# Engineering a nanobody against UPF0102 protein EV380_1097

The target is the UPF0102 protein EV380_1097 from Zhihengliuella.

Target sequence: MGHNQELGARGEELAARYLEANGYRILERNWRCRGGELDIIATRGGVHIAVEVKTRTSDDYGHAAEAVTDAKRRRLFGLAWQWSRTAGEAVRRLQVDVIAIECADDEFRLDHFEAVSA

Starting nanobody, numbered sequentially along the chain: QVQLVESGGGLVQAGDSLRLACAASGITFEIANMGWFRQAPGKEREYIARIEVAKNKAYYADSVKGRYTISRDNAKNTAYLQMNSLKPEDTANYYCAADLRVIIGGFRVLKVYWGQGTQVTVSS

The predicted pose of the binder on its target:
């Protein structure tokens, strides 16, 4: 297992644990369809959230998480709508979030950007 | 719920000074690292200053070193950014950030919290 693949897996695990600790219920991890994939699908307070997890290494504190492009955001929403057609529960509101994780010397920095539509 | 509220932004002239404040609630402020970032239109968010909980050690980006001073008042749960000798290039939306060390699922994590931002505009 390569270092980059292991880091990505640890980042996604951290993101999942963070969401659970904050009252989210995880519905899917690594959901796939013909058009692509979603990292995490979760729900809280009547809202269903597709969560994009971005993990990278950093050698300096202060790096801001990169914004998700409008094209990527629209694609994630489209995938979330496709997921919702097969969900085992009612989906009334969809949202896209980003969790940015930076790792240096086995310490993680976690940024959670809710509702990345602006 | 953690909340960071910035204030003190506005329109000023080149050469002026301005003091930003960040009032924090919903966290144990005296153990939080506090920081300031800024974002000019069309640019990425830029780190500018940080003050750590331990010994109130302060760090600055090269672009503002010598002109900006970060400080904190634990009794008021507030961090400050004193900005002197302002330049038009300092025009940006200024964001407060707080880092707290937490354990999440066995991971050692610095969880970041952000304010909504306050606009600073420096005219020539």
């Amino acid at each position: 297992m390569g270092h980059n693949q292991e880091l990505g897996a640890r980042g996604e695990e951290l993101a999942a644990r963070y969401l659970e600790a904050n009252g989210y219920r995880i519905l899917e991890r690594n959901w796939r369809c013909r058009g692509g994939e979603l990292d995490i699908i979760a729900t809280r307070g009547g809202v269903h959230i597709a969560v994009e997890v971005k993990t990278r290494t950093s050698d300096d504190y202060g790096h801001a998480a990169e914004a998700v492009t409008d094209a990527k955001r629209r694609r994630l929403f489209g995938l979330a709508w496709q997921w919702s057609r097969t969900a085992g529960e009612a989906v009334r509101r969809l949202q896209v979030d980003v969790i940015a994780i930076e790792c240096a010397d086995d310490e993680f920095r976690l940024d959670h950007f809710e509702a990345v539509s602006a | 719920q953690v909340q960071l509220v910035e204030s003190g932004g506005g329109l000023v002239q080149a050469g002026d000074s301005l003091r930003l404040a960040c009032a924090a609630s919903g966290i144990t402020f005296e153990i939080a690292n506090m920081g300031w970032f800024r974002q000019a239109p069309g640019k990425e968010r830029e780190y500018i200053a940080r003050i750590e909980v331990a010994k109130n050690k302060a760090y600055y980006a090269d672009s503002v070193k010598g002109r900006y001073t970060i400080s904190r008042d634990n009794a008021k749960n507030t961090a400050y950014l004193q900005m002197n000798s302002l330049k038009p290039e300092d025009t940006a939306n200024y964001y407060c950030a707080a880092d707290l060390r937490v354990i999440i699922g066995g991971f050692r994590v610095l969880k970041v919290y952000w304010g909504q931002g306050t606009q600073v505009t420096v005219s020539s």

Every structure and binding outcome described here is a computational prediction, not a measurement.

## The CDR3 strand and loop

The binder replacement Arg108Leu is predicted to be severely damaging. In the starting design, this CDR3 residue makes a backbone hydrogen bond to Phe108 in a strand of the target. The mutant cannot be placed reliably on the target. Leucine could form the same backbone bond, so the arginine's charge or polarity probably matters, perhaps because the acidic target Glu107 lies nearby.

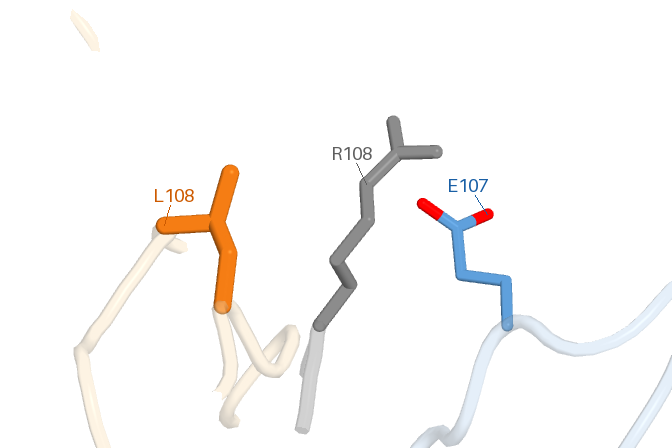
Arg108Leu, overlaid on the earlier pose near target Glu107, with the old side chain gray, the new one orange and the target blue. Throughout, dashed lines are the polar contacts of just the one model drawn; the text counts only contacts that most of the models share.

Lys111Leu is predicted to be tolerated, with no real change. Leucine lies against target Tyr18 and Leu110 just as lysine does, although binder Leu110 loses contact with target Glu107. The lysine probably contributes through its hydrocarbon stem, which leucine can imitate. The working design keeps Lys111.

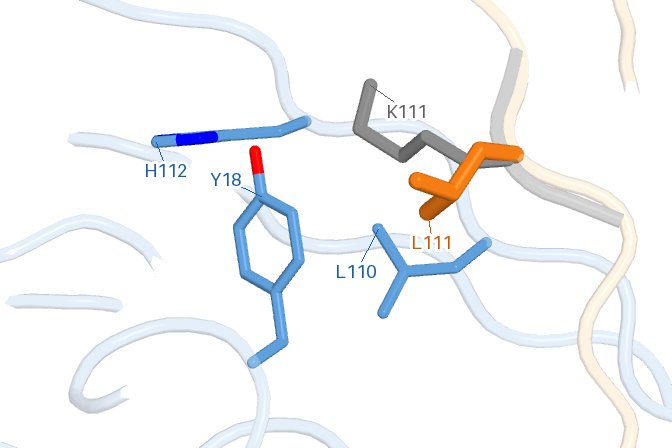
Lys111Leu beside target Tyr18, Leu110 and His112.

Val109Gly is also expected to be neutral. Valine rests on target Leu14 and Phe108, whereas glycine only grazes Glu107 and Phe108. Binder Val102 and Ile104 now reach target Phe108, which may compensate for that loss and for lapsed contacts with target Glu13, Gly62 and Glu107. With no net gain, valine stays.

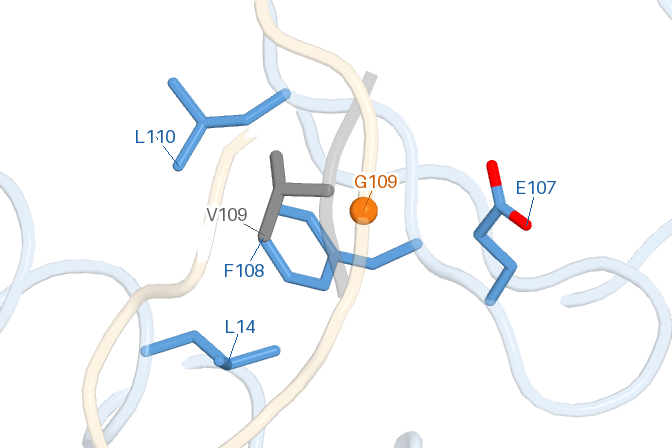
Val109Gly with target Leu14, Glu107, Phe108 and Leu110.

For Val112Phe, the prediction is plainly damaging. Binder Val112 sits against target Arg109 and Asp111 and bonds through its backbone to target Leu110. Phenylalanine preserves all of this and reaches target Tyr61 as well. An added contact is therefore no guarantee of improvement, and the rigid ring may be awkward to accommodate.

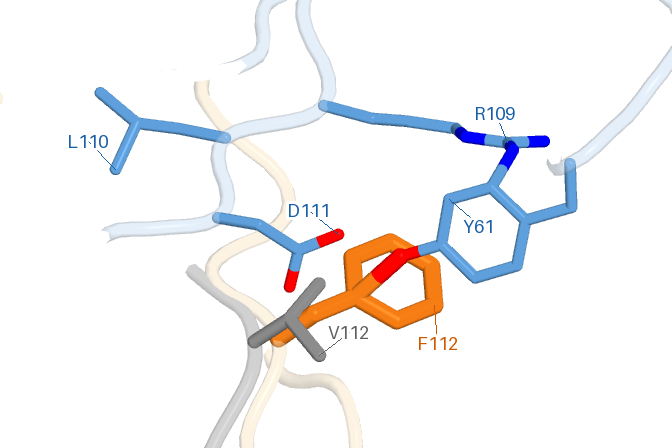
Val112Phe among target Tyr61, Arg109, Leu110 and Asp111.

At the same position, Val112Lys is predicted to be tolerated, performing much like valine. It keeps the backbone bond and the contact with target Asp111, but leaves target Arg109, while binder Phe37 separates from target Gly62. A flexible side chain may be able to bend out of the way. No salt bridge to Asp111 appears, and the replacement is not adopted.

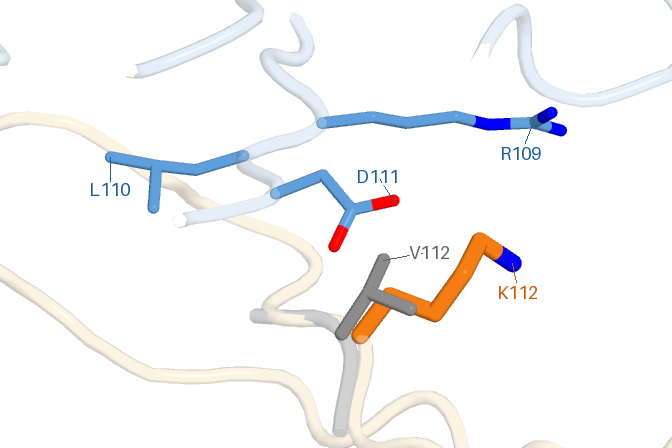
Val112Lys near target Arg109, Leu110 and Asp111.

Ile104Ala, in the CDR3 loop, is predicted to do severe damage. The isoleucine covers Leu14, Arg17 and Tyr18 on a target helix, and with alanine the complex has no dependable model. A methyl group is presumably too small to cover the nonpolar surface offered by the leucine, the aromatic ring and the arginine's stem.

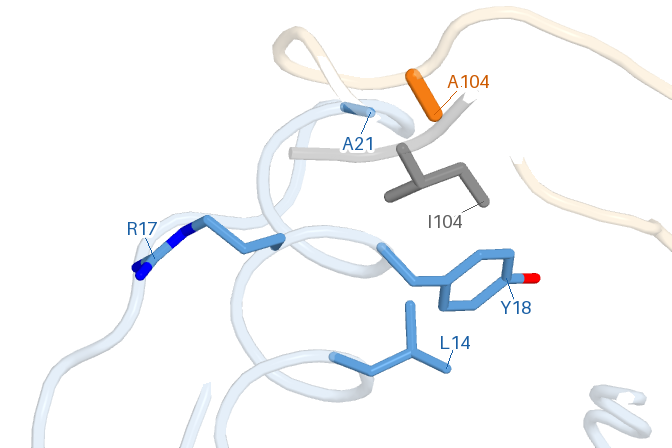
Ile104Ala, overlaid on the earlier pose, with target Leu14, Arg17, Tyr18 and Ala21.

Val112Leu is computed to be clearly damaging. Like valine, leucine touches target Arg109 and Asp111 and keeps the backbone bond to target Leu110, so the contacts do not explain the decline. Taken with the phenylalanine and lysine mutants, it suggests that extra hydrophobic bulk suits this site less well than a long, flexible polar chain.

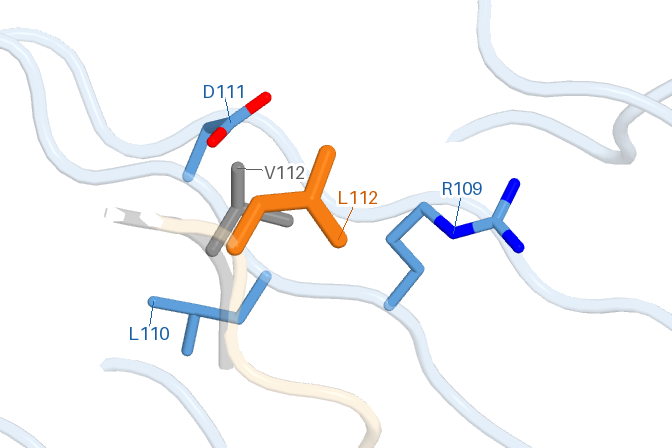
Val112Leu against target Arg109, Leu110 and Asp111.

Phe107Leu is predicted to be highly damaging. Binder Phe107 bridges the target's helix and strand, touching Glu13, Leu14 and Phe108, and the leucine mutant yields no trustworthy binding arrangement. Since both side chains are hydrophobic, the reach and flat face of the ring are the likely requirements. The working design is still the starting sequence.

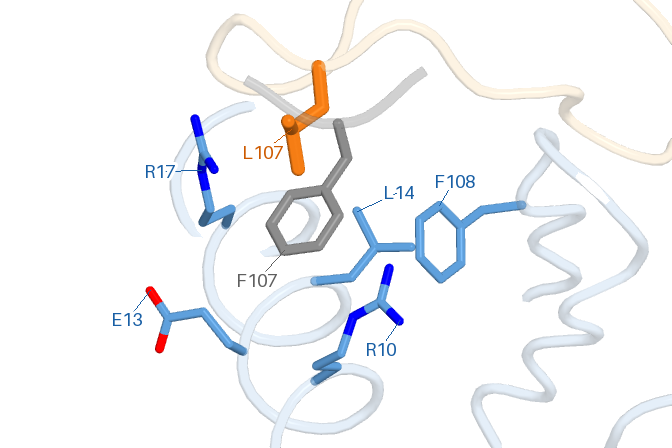
Phe107Leu with target Arg10, Glu13, Leu14, Arg17 and Phe108.

## The Tyr61 loop and the edge of the target's sheet

In CDR2, Arg50Lys is predicted to make little difference. Arginine leans on Tyr61 in a target loop, while lysine only brushes Tyr61 and His63. A new contact forms between binder Arg45 and target Ala65. Close packing by the arginine appears dispensable, but lysine offers no advantage and is not kept.

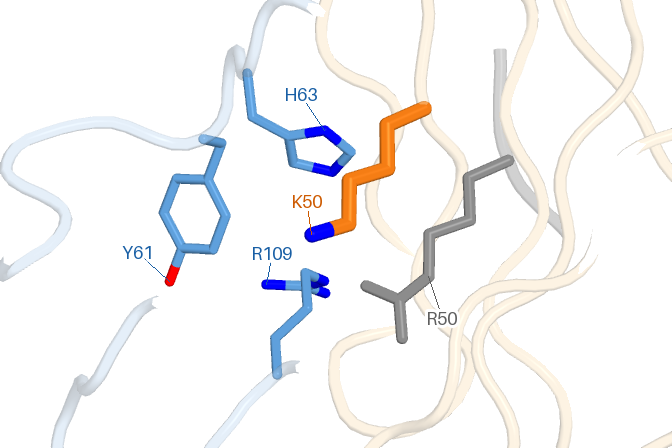
Arg50Lys near target Tyr61, His63 and Arg109.

Arg50Ala is likewise tolerated in the prediction, with neither gain nor loss. Alanine still touches target Tyr61, and the other contacts hold. Neither length nor positive charge seems essential here. Arginine remains in the working design.

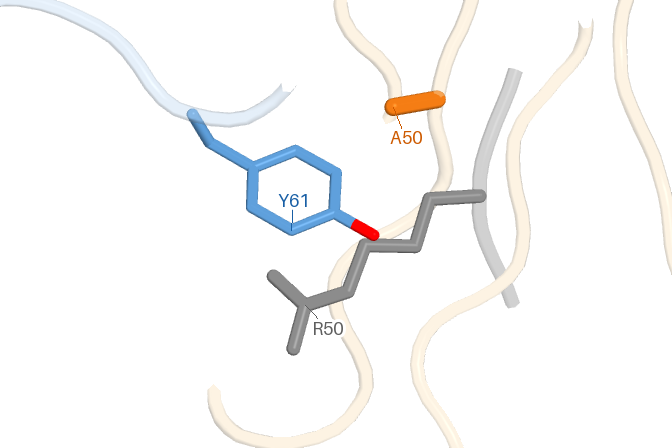
Arg50Ala beside target Tyr61.

The binder replacement Leu110Val is predicted to be neutral. Valine retains leucine's contacts with target Glu107 and Arg109, along with the backbone hydrogen bonds to target Phe108 and Leu110. These bonds pair CDR3 with the target's strand, and valine is well suited to strand geometry, which may explain why the shorter side chain suffices. Leucine is retained.

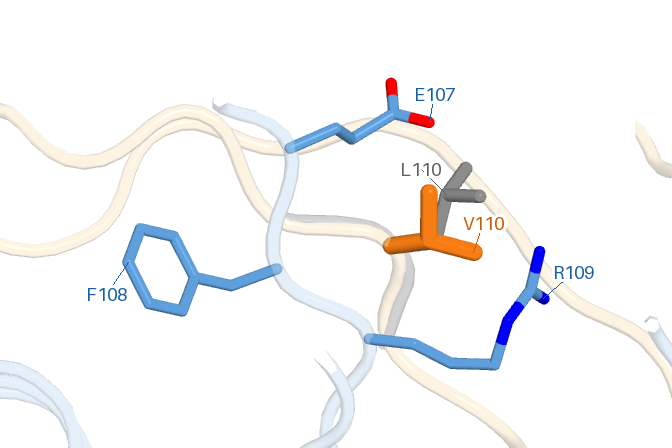
Leu110Val with target Glu107, Phe108 and Arg109.

Arg50Ser is predicted to be severely damaging. Where arginine gives a complex with this position against target Tyr61, serine gives no reliable complex at all. Lost size or charge cannot readily account for this, because alanine is tolerated. A hydroxyl close to the backbone may be unfavorable where the other three residues present hydrocarbon, but the contacts cannot confirm it.

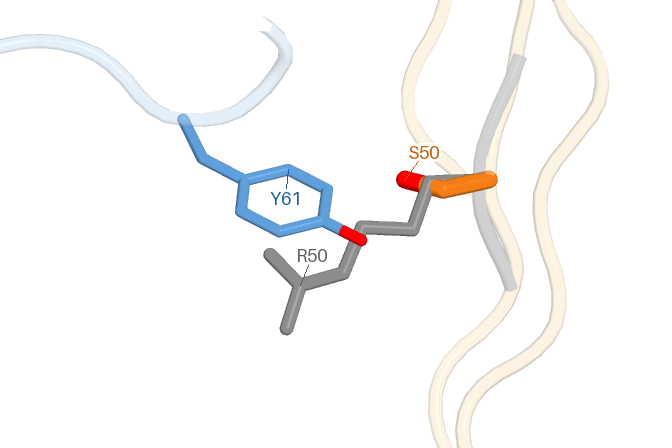
Arg50Ser, overlaid on the earlier pose, next to target Tyr61.

## CDR1 and the CDR3 contact surface

Asn33Tyr, in CDR1, is predicted to be strongly advantageous. Neither asparagine nor tyrosine makes a persistent contact with the target, and the changes appear in CDR3 instead. Binder Asp99 now meets target Arg109, and binder Arg108 forms a salt bridge with target Glu107, while binder Val109 moves off target Phe108. The effect is presumably indirect: the ring may support CDR3 in a shape that brings opposite charges together. This mutant becomes the working design.

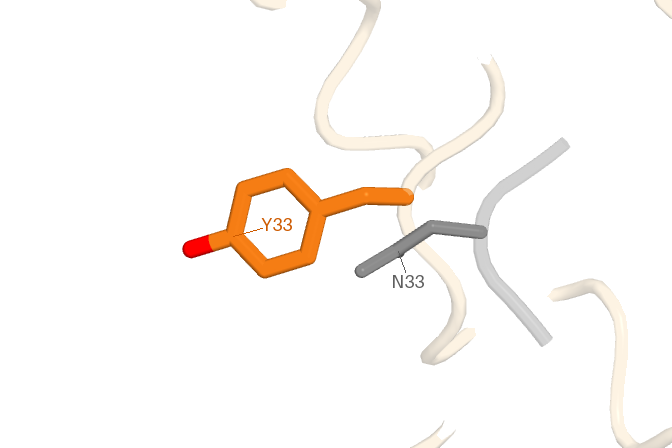
Asn33Tyr, with no target residue close enough to be drawn.

On this background, Val112Ile is predicted to be heavily damaging. Valine here touches target Arg109, Leu110 and Asp111. Isoleucine keeps the backbone bond to target Leu110 but no longer packs against that residue. Binder Asp99 also loses target Arg109, and binder Val109 returns to target Phe108, partly reversing the rearrangement that came with Tyr33. As with leucine and phenylalanine, a larger hydrophobic group seems to fit poorly, and valine stays.

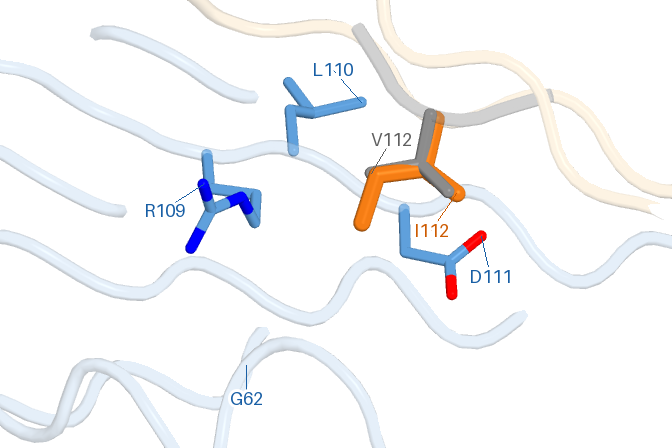
Val112Ile with target Gly62, Arg109, Leu110 and Asp111.

Phe29Val, in CDR1, is predicted to be clearly advantageous. Neither side chain steadily touches the target, and binder Tyr47 loses its contact with target Gly62. The contacts do not account for the gain, though a change in how CDR1 settles against the rest of the nanobody is possible. Val29 joins Tyr33 in the working design.

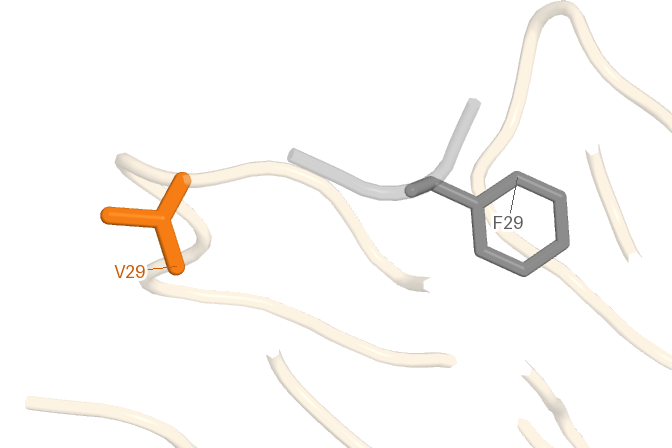
Phe29Val, with the earlier binder overlaid on the new pose and no target residue near enough to show.

Ile104Thr is predicted to be plainly damaging. Threonine keeps target Tyr18 but gives up Leu14 and Arg17. Binder Phe107 picks up target Arg17 and binder Val109 meets target Phe108, yet the backbone bond from binder Arg108 to target Phe108 is lost. Threonine is branched like isoleucine but shorter and more polar. Together with the alanine mutant, it suggests that this helix patch needs a substantial nonpolar side chain. The replacement is not carried forward.

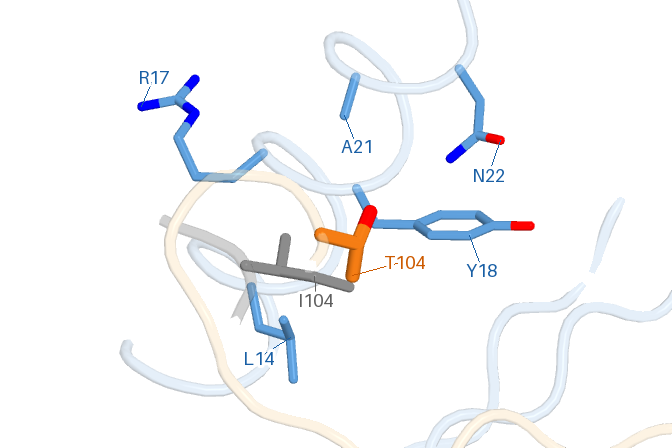
Ile104Thr facing target Leu14, Arg17, Tyr18, Ala21 and Asn22.

## The assembled interface

The best design overall is Phe29Val/Asn33Tyr. It is predicted to bind far better than the starting nanobody, and its interface is modelled with confidence.

Final sequence: QVQLVESGGGLVQAGDSLRLACAASGITVEIAYMGWFRQAPGKEREYIARIEVAKNKAYYADSVKGRYTISRDNAKNTAYLQMNSLKPEDTANYYCAADLRVIIGGFRVLKVYWGQGTQVTVSS

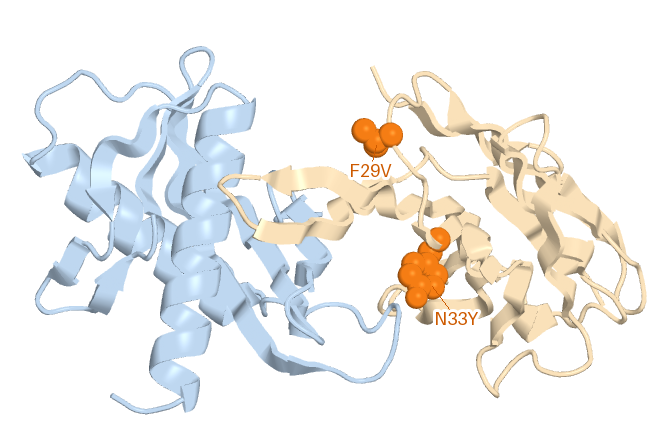
The whole final complex, with the target pale blue, the binder pale orange and the side chains of Val29 and Tyr33 as orange spheres.

The predictions favor a binder whose CDR3 pairs with the target's strand, with the backbone of binder residues 108, 110 and 112 bonding to target Phe108 and Leu110. They also favor covering the adjacent helix, with isoleucine at binder position 104 over target Leu14, Arg17 and Tyr18, and an aromatic ring at 107 against target Glu13, Leu14 and Phe108. Arginine is preferred to leucine at binder position 108, and compact valine suits 112, where lysine is also accepted. Binder positions 109, 110 and 111 are more forgiving, each accepting the one alternative tried.

Around this core, binder Asp99 forms a salt bridge with target Arg109 and a hydrogen bond with target Tyr61. Binder Arg101 pairs with target Glu107, binder Trp114 bonds to target Asp111, and binder Phe37, Tyr47 and Arg50 rest on the target's Tyr61–Gly62 loop. Of these, only position 50 is varied, so the importance of the others remains untested.

The predictions argue against smaller or polar residues at binder position 104, leucine at 107 or 108, larger hydrophobic residues at 112, and serine at 50. They favor keeping the direct contacts intact and combining them with tyrosine at 33 and valine at 29, CDR1 residues that appear to help without steadily touching the target.